Interviewer: One lysine near the target's N-terminus touches both VH and VL of our starting antibody Fv. It belongs to an XRE-family helix-turn-helix transcriptional regulator from Negativicutes.

The target sequence is: MRLKELRLRQNLNQKDIAKYINKTTQAYSLYERGERDPDSATLILLADFFDVSLDYLLGRTDQSKPTIPPVEKASGDLPQEALDRIEEFKDLMRLKYGKNQ

The starting Fv is: VH: EVQLQESGPSLVKPSQTLSLTCSVTGDSISRGHWSWIRKFPGNKLEYMGYIGHDGYTNYHPSLKSRISITRDTSKNQHYLQLSSVTTEDTATYYCANFDGDYWGEGTLVTVSA VL: DIVLTQSPATLSVTPGDSVSLSCRASQSVESNLHWYQQKSHESPRLLIKYASTLESGIPSRFSGSGSGTDFTLSINSVETEDFGMYFCQQQRLLPFTFGGGTKLEIK

A model of the two together, with the target as the first chain:
């Protein structure tokens, strides 16, 4: 999980992040060390705070935000129905995982 | 087991560029963050900077105009270049991982005319 | 830069004594304070991370305490292998900084 690097690159202390995710600084510190796993709600708040995808936060990709390749270029041969489904999926993901304050 | 080893010249003349190599075995440098630290005569340690898994670099502000940390992932090596050296840059130079659990043996670099 | 001040500069003890080494930060580092040992002709060795977490393979006679600006490394019953330099390091903010060190020497 990329918490320490994300915090240091933004010159933040652990207290600021803990406040945003509504946890103690000690709890956040345990997440950063890998000694405690945050629950899914806390993971979403962390991804929102750092403005990165969950996959990037968890180390599954090297891209900080989902790079949906330009679907038009990478999918130039796709039929229109498939392109419509891709847009529906993107809209659903925005609704489900969009920033919530 | 992760192992780090520094290499390069032990003597550099003033105004030249100090160039050191850190060779890493037991892990890929593309998965971690890799630091350079130096120890001056008199036991003062200075964190010089690091290179991240994605090539991001951060340097000590006092060195920012003279320092470059680079990498070659195909050789599993990262490099320190420090330009315009003076006798005040005489130190033992270490490479280490970011968390500080693995250190190279260190290499003494003397800057002298 | 966050300045770390270590005291005392030198601590002379007899094997078997218990000792405490101090590290003070110029501003809060929360728990982002680490302790290193460096013996003559060796590289630094991580002892304690995050103020109080003992690194794997380090003897239990070492312990760390503190948070914020005041930190202590304690050695319960010093052994002859413990003599050398001790440094604290903060990793709350870049640039990471080290203290000036405490030399633990035989009395």
């Amino acid at each position: 999980m990329r918490l320490k690097e994300l915090r240091l690159r933004q010159n933040l202390n652990q207290k600021d992040i803990a406040k945003y995710i509504n946890k103690t600084t000690q709890a956040y510190s345990l997440y950063e060390r890998g000694e405690r796993d945050p629950d899914s709600a806390t993971l979403i708040l962390l991804a929102d705070f750092f403005d990165v995808s969950l996959d990037y936060l968890l180390g599954r990709t090297d891209q900080s935000k989902p790079t949906i390749p330009p679907v038009e270029k990478a999918s130039g041969d796709l039929p229109q129905e498939a392109l419509d489904r891709i847009e529906e999926f993107k809209d659903l993901m925005r609704l489900k995982y969009g920033k919530n304050q | 087991e992760v192992q780090l080893q520094e290499s390069g010249p032990s003597l550099v003349k003033p105004s030249q560029t100090l160039s050191l190599t850190c060779s890493v075995t037991g892990d890929s440098i593309s998965r971690g963050h890799w630091s350079w630290i130096r120890k001056f005569p008199g036991n003062k340690l200075e964190y010089m900077g690091y290179i991240g898994h994605d090539g991001y670099t951060n340097y000590h502000p006092s060195l920012k105009s003279r320092i470059s940390i680079t990498r070659d992932t195909s050789k599993n090596q990262h490099y320190l270049q420090l330009s315009s050296v003076t006798t005040e840059d005489t130190a033992t130079y270490y490479c280490a991982n970011f968390d500080g659990d693995y250190w190279g043996e260190g290499t003494l670099v003397t800057v002298s005319a | 830069d966050i300045v770390l001040t270590q005291s005392p500069a030198t601590l002379s003890v007899t094997p078997g004594d218990s000792v405490s080494l101090s590290c003070r930060a110029s501003q809060s580092v929360e728990s982002n304070l680490h302790w290193y040992q460096q013996k003559s002709h060796e590289s630094p060795r991580l002892l304690i991370k995050y103020a109080s977490t003992l690194e794997s393979g380090i003897p239990s006679r070492f312990s760390g305490s503190g948070s914020g600006t005041d930190f202590t490394l304690s050695i319960n019953s010093v052994e002859t292998e413990d003599f050398g330099m001790y440094f604290c390091q903060q990793q709350r903010l870049l640039p990471f900084t080290f203290g000036g060190g405490t030399k633990l020497e035989i009395k």

Where does the antibody sit?

Designer: Every structure and binding outcome here is computed, not measured. Numbering runs sequentially along each chain. That lysine, Lys4, meets VH Phe98, VH Asp99 and VL Gln91. VH also reaches target Arg2, Glu5 and Arg9, VL reaches Arg7, Asn11, Gln14 and Arg33, and both cover Leu8. Each mutant is compared with its parent, the best design so far.

Interviewer: Would VH Y56P + VL F96G hurt the grip on the target?

Designer: Yes, predicted binding weakens greatly, and no reliable pose emerges. In the parent, VH Tyr56 rests against target Arg9 and VL Phe96 against Leu8. Proline and glycine probably cannot replace those broad aromatic surfaces, though either substitution could be responsible.

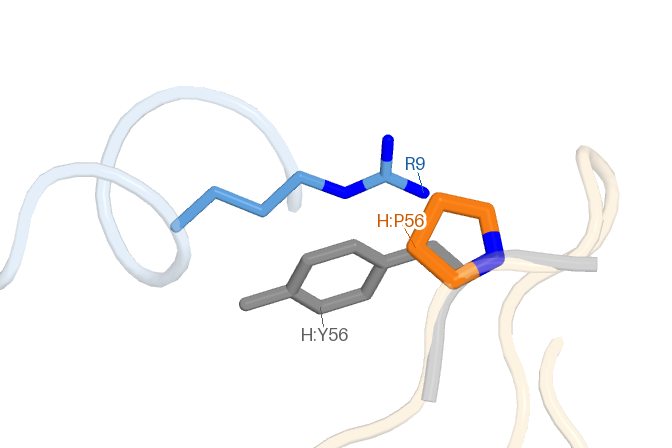
VH Y56P is overlaid on the parent's pose near target Arg9, with the old side chain gray, the new one orange and target residues blue. Dashes in these pictures mark polar contacts in a single prediction; the discussion ignores those that don't recur across predictions.

Interviewer: Summarise the binding consequence of VL E30Q + VL S31N.

Designer: Much reduced binding is predicted. VL Glu30 hydrogen-bonds to the target's Gln14 backbone, while VL Ser31 only grazes Arg33. Losing a negative charge near a basic surface may matter, but with the mutant's placement uncertain, contacts cannot explain so large a fall.

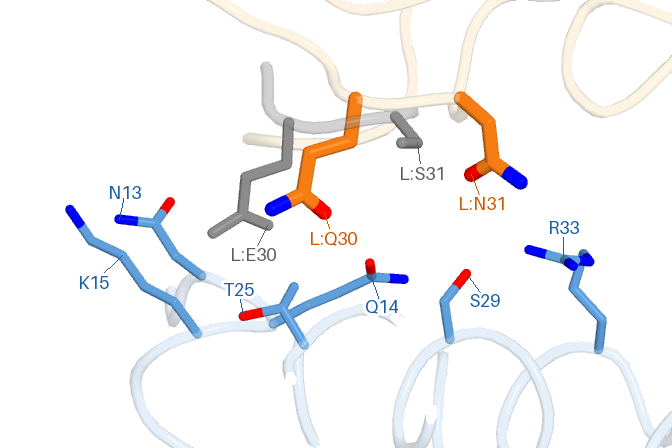
VL E30Q + VL S31N is shown with target Asn13, Gln14, Lys15, Thr25, Ser29 and Arg33.

Interviewer: Is VH Y50L + VL Y50R worth it?

Designer: Probably not; binding is predicted to fall steeply, with no dependable pose. VH Tyr50 only brushes target Arg9, but VL Tyr50 lies against Arg33. Arginine there trades a ring for a positive charge facing another, plausibly the greater problem.

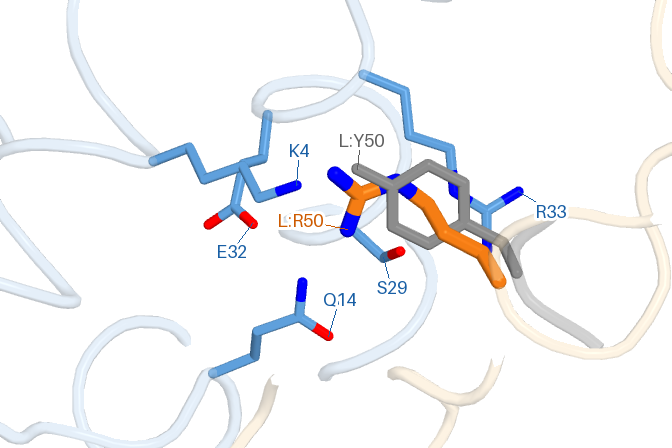
VL Y50R is overlaid on the parent's pose among target Lys4, Gln14, Ser29, Glu32 and Arg33.

Interviewer: After VH H53Y + VH Y56D, how well does it bind?

Designer: Probably far less well, and the complex cannot be modelled with confidence. VH His53 hydrogen-bonds to target Arg2 and Glu5, a geometry the longer tyrosine may not reproduce. Aspartate could complement Arg9, but it removes the ring lying against that residue.

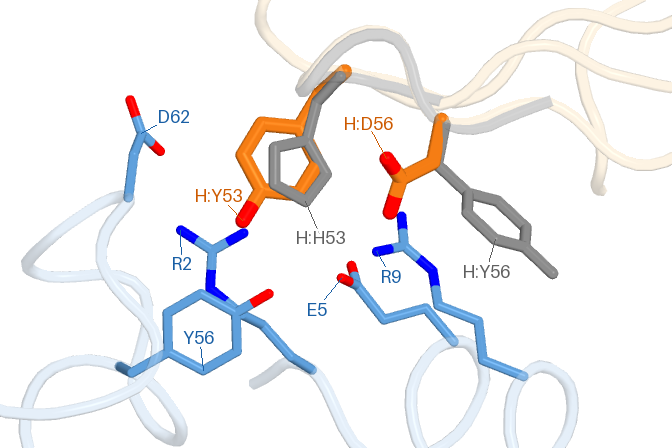
VH H53Y + VH Y56D is overlaid on the parent's pose near target Arg2, Glu5, Arg9, Tyr56 and Asp62.

Interviewer: Would VH H33N + VL R92Y weaken binding?

Designer: No, it is predicted to improve it, so this mutant becomes the parent. VH His33 simply leans on target Glu5, whereas asparagine hydrogen-bonds to it. VL Tyr92 keeps the backbone hydrogen bond to Arg7 and adds packing against Asn13. Removing a positive charge near Arg7 may also help. Either substitution, or both, could supply the gain.

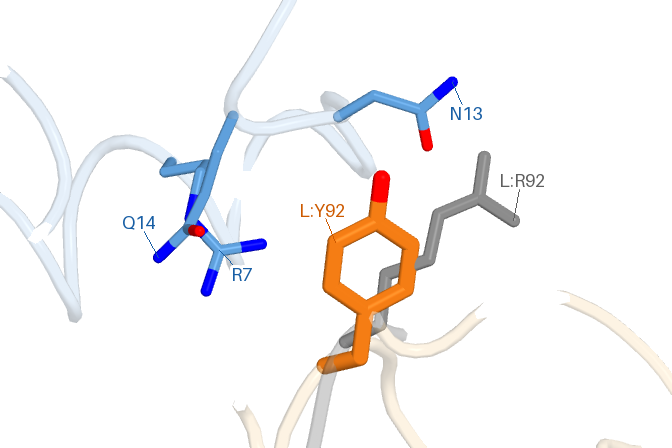
VL R92Y is shown beside target Arg7, Asn13 and Gln14.

Interviewer: What does VH Y56L + VL S31R do to binding?

Designer: It reduces predicted binding. Leucine still packs against target Arg9, but VL Arg31 brings a like charge close to Arg33, probably causing repulsion. Although VL Tyr92 gains contact with Arg7, VH Phe98 leaves Leu8 and VH Asp99 loses its salt bridge to Lys4.

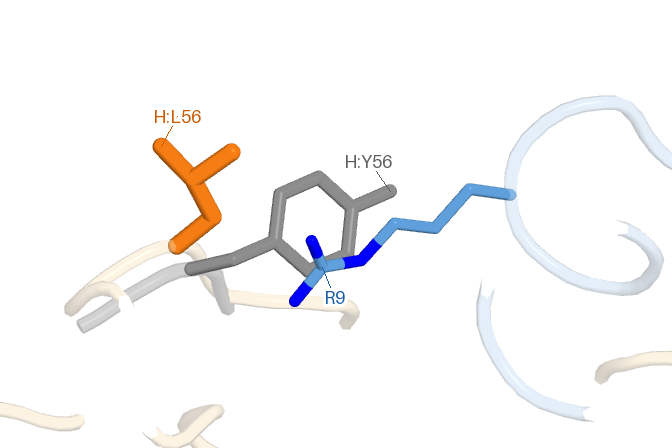
VH Y56L is shown beside target Arg9.

Interviewer: I'm thinking about VH N33G + VH D99P. Worth it?

Designer: Probably not; a large loss is predicted, without a trustworthy pose. The substitutions remove the side chains that hydrogen-bond to target Glu5 and pair with Lys4. Glycine and proline may also disturb the shapes of their loops.

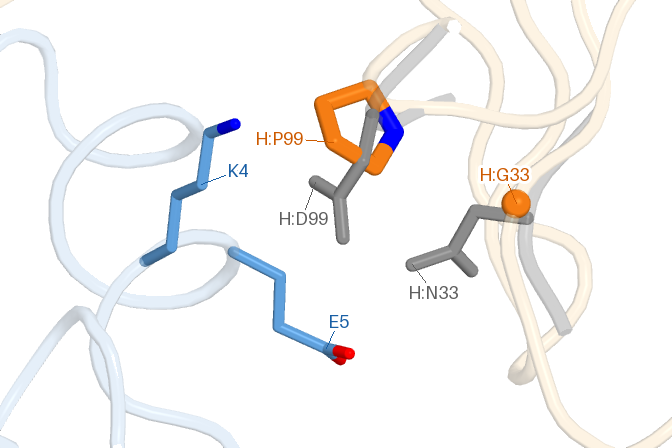
VH N33G + VH D99P is overlaid on the parent's pose near target Lys4 and Glu5.

Interviewer: How well does it bind after VL Y92D + VL L94Q?

Designer: Probably far less well. VL Asp92 gains a salt bridge to target Arg7 but gives up packing on Asn13. VL Gln94 replaces nonpolar contact with Leu8 by hydrogen bonds to its backbone and to Asn11. Elsewhere, VH Asn33 releases Glu5, and Lys4 loses contacts with VH Phe98 and VL Gln91 while gaining VL Tyr50. The new polar bonds apparently fail to repay those losses.

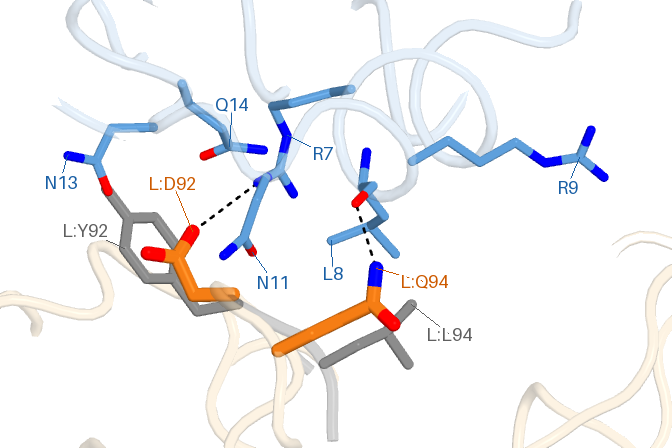
VL Y92D + VL L94Q is shown with target Arg7, Leu8, Arg9, Asn11, Asn13 and Gln14.

Interviewer: Would VH Y56Q + VL T53R hurt the grip?

Designer: Yes, severely in the prediction, which finds no convincing pose. Glutamine takes away the ring against target Arg9. VL Thr53 scarcely reaches Glu35, and although arginine might pair with that acid, it also adds bulk and positive charge near Arg33.

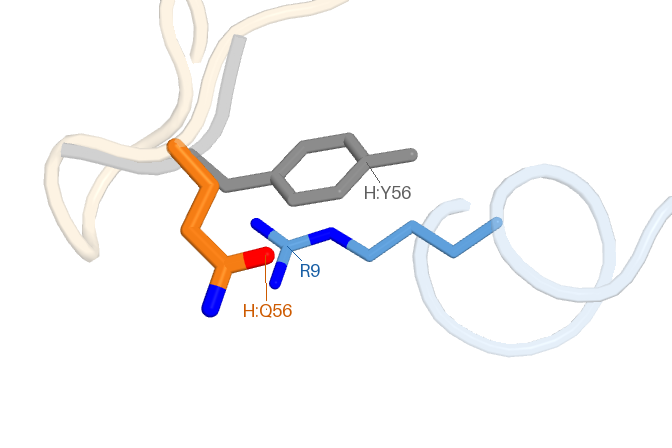
VH Y56Q is overlaid on the parent's pose beside target Arg9.

Interviewer: Summarise the effect of VL S31D + VL Y92V.

Designer: Enhanced binding is predicted, and both substitutions carry forward. Where serine hardly meets target Arg33, VL Asp31 forms a salt bridge, plus a hydrogen bond to Ser29. VL Val92 keeps the backbone bond to Arg7 but loses Asn13, while VL Glu30 gains contacts with Asn13 and Gln14. Charge pairing is a plausible cause, consistent with the poorer arginine mutant at VL 31.

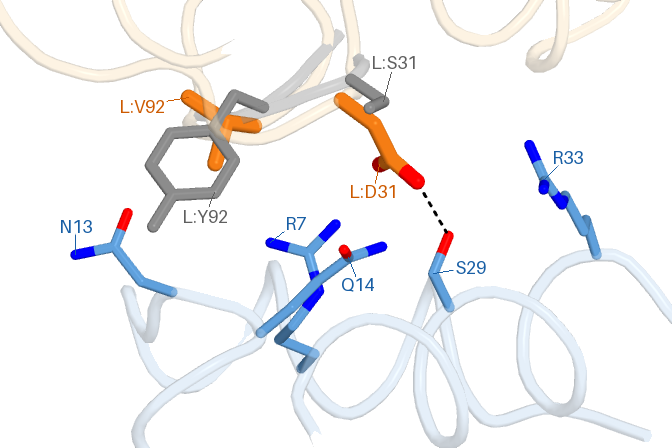
VL S31D + VL Y92V is shown with target Arg7, Asn13, Gln14, Ser29 and Arg33.

Interviewer: Is VL Y50I + VL F96K worth making?

Designer: Probably not; predicted binding drops sharply and the pose becomes unreliable. Isoleucine lacks the flat face that VL Tyr50 offers target Arg33, and lysine puts a charge where VL Phe96 covers nonpolar Leu8. Either could be costly.

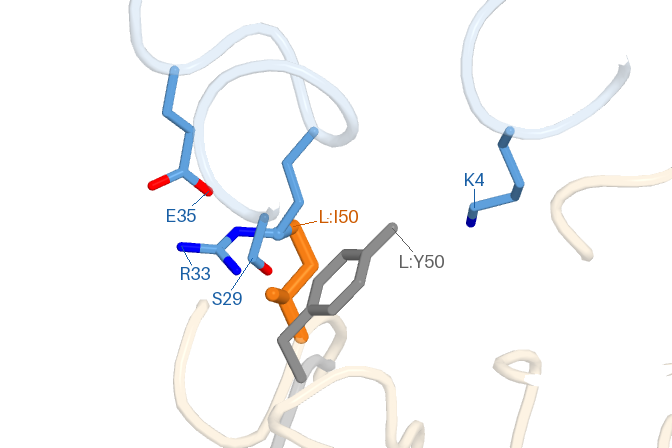
VL Y50I is shown with target Lys4, Ser29, Arg33 and Glu35.

Interviewer: After VL Q91D + VL V92Y, how well does it bind?

Designer: Probably better, making this the new parent. VL Asp91 turns a hydrogen bond with target Lys4 into a salt bridge, and VL Asn32 and Tyr50 now hydrogen-bond to that lysine too. The restored VL Tyr92 goes beyond valine's backbone bond, packing against Arg7, Asn13 and Gln14 and hydrogen-bonding to Asn13 and the Gln14 backbone. Together these seem to outweigh the costs: VH Asp99 loses Lys4, VL Glu30 loses Asn13 and its Gln14 hydrogen bond, and VH Asp54 approaches the like-charged Glu5.

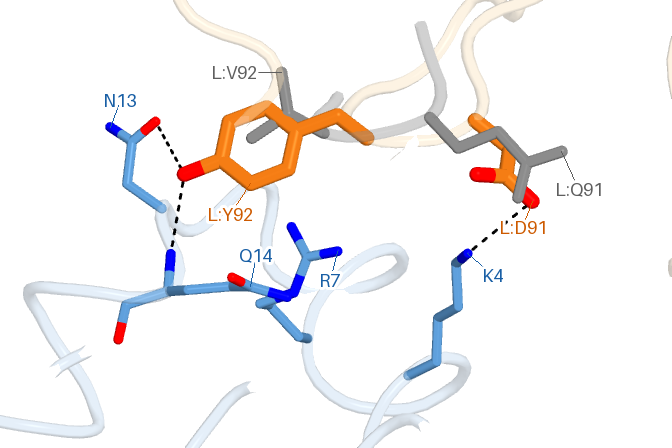
VL Q91D + VL V92Y is shown with target Lys4, Arg7, Asn13 and Gln14.

Interviewer: Would VH Y56D + VL Y92E harm binding?

Designer: Yes, it is expected to weaken it greatly, despite new salt bridges from VH Asp56 to target Arg9 and VL Glu92 to Arg7. Glutamate still hydrogen-bonds to Gln14 but loses tyrosine's broad packing. VL Tyr50 and Thr53 also lose hydrogen bonds to Lys4 and Arg33, respectively. Exposed salt bridges compete with water, so they may be poor substitutes for these rings.

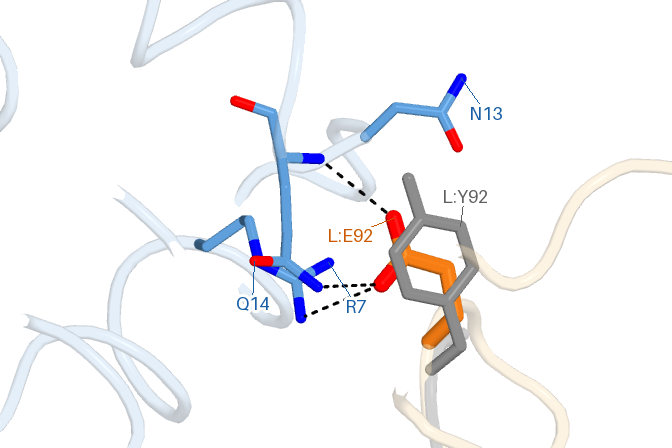
VL Y92E is shown beside target Arg7, Asn13 and Gln14.

Interviewer: Sum up VL Y50D + VL D91F for binding.

Designer: Greatly reduced binding is predicted. VL Asp50 still touches target Arg33 but loses tyrosine's hydrogen bond to Lys4. VL Phe91 packs against Lys4 and bonds to it through the backbone, yet offers no countercharge. VL Thr53 releases Arg33 as well. The lysine probably ends up enclosed with too few polar partners.

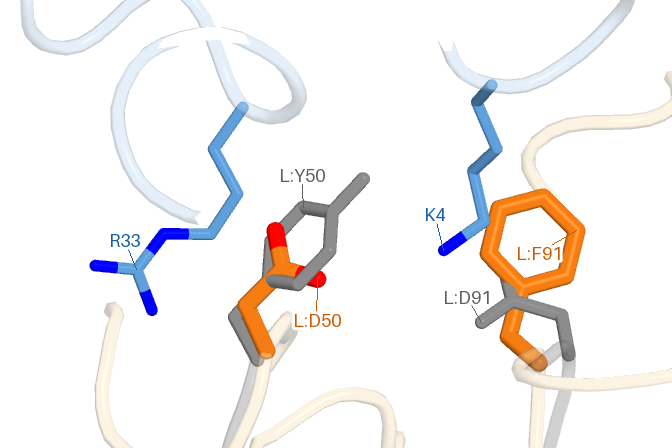
VL Y50D + VL D91F is shown with target Lys4 and Arg33.

Interviewer: What about VH Y56Q + VL T53V? Worth it?

Designer: Probably not; binding is predicted to fall. VH Gln56 only skims target Arg9, and valine lacks the hydroxyl with which VL Thr53 hydrogen-bonds to Arg33 in this parent. VH Asp54 is no longer close to Glu5, but that relief seems insufficient.

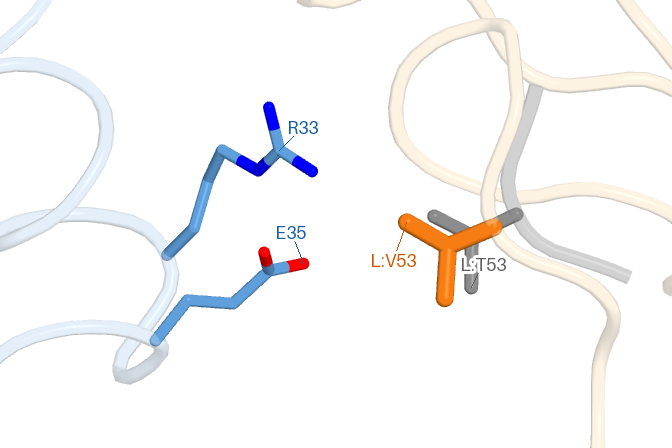
VL T53V is shown beside target Arg33 and Glu35.

Interviewer: Which design comes out best overall?

Designer: The one differing from the start by VH H33N + VL S31D + VL Q91D + VL R92Y. Its predicted binding is far better, with a confidently modelled interface.

Its sequence is: VH: EVQLQESGPSLVKPSQTLSLTCSVTGDSISRGNWSWIRKFPGNKLEYMGYIGHDGYTNYHPSLKSRISITRDTSKNQHYLQLSSVTTEDTATYYCANFDGDYWGEGTLVTVSA VL: DIVLTQSPATLSVTPGDSVSLSCRASQSVEDNLHWYQQKSHESPRLLIKYASTLESGIPSRFSGSGSGTDFTLSINSVETEDFGMYFCQQDYLLPFTFGGGTKLEIK

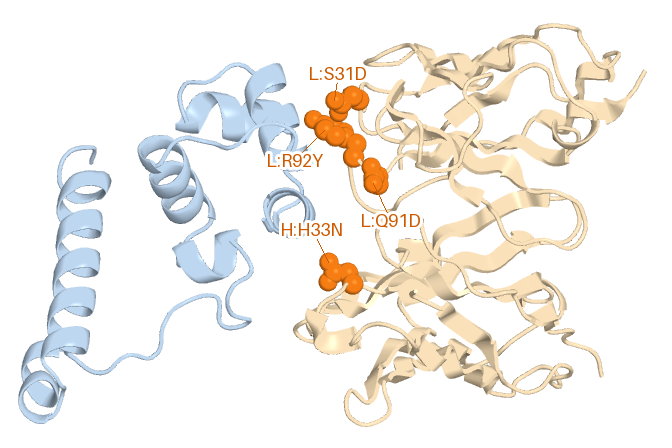
The final complex shows the target in pale blue, the binder in pale orange and side chains differing from the start as orange spheres.

Interviewer: So what does this target want from a binder?

Designer: The predictions favor well-placed acids supported by aromatic packing, though paired substitutions leave individual contributions uncertain. Target Lys4 suits aspartate at VL 91, with hydrogen bonds from VL Asn32 and Tyr50. Arg33 suits aspartate at VL 31, the VL Tyr50 ring and the VL Thr53 hydroxyl. Glu5 takes hydrogen bonds from VH Asn33 and His53, while Arg9 takes VH Asp54 and Tyr56. Leu8 favors nonpolar cover from VH Phe98, VL Leu94 and VL Phe96. Tyrosine at VL 92 spans Arg7, Asn13 and Gln14, although valine is tolerated.

The predictions argue against positive charges near Arg33, polar replacements around Leu8, and glycine or proline at the contact positions tried. They also discourage trading interface tyrosines for acids merely because a target arginine is within reach.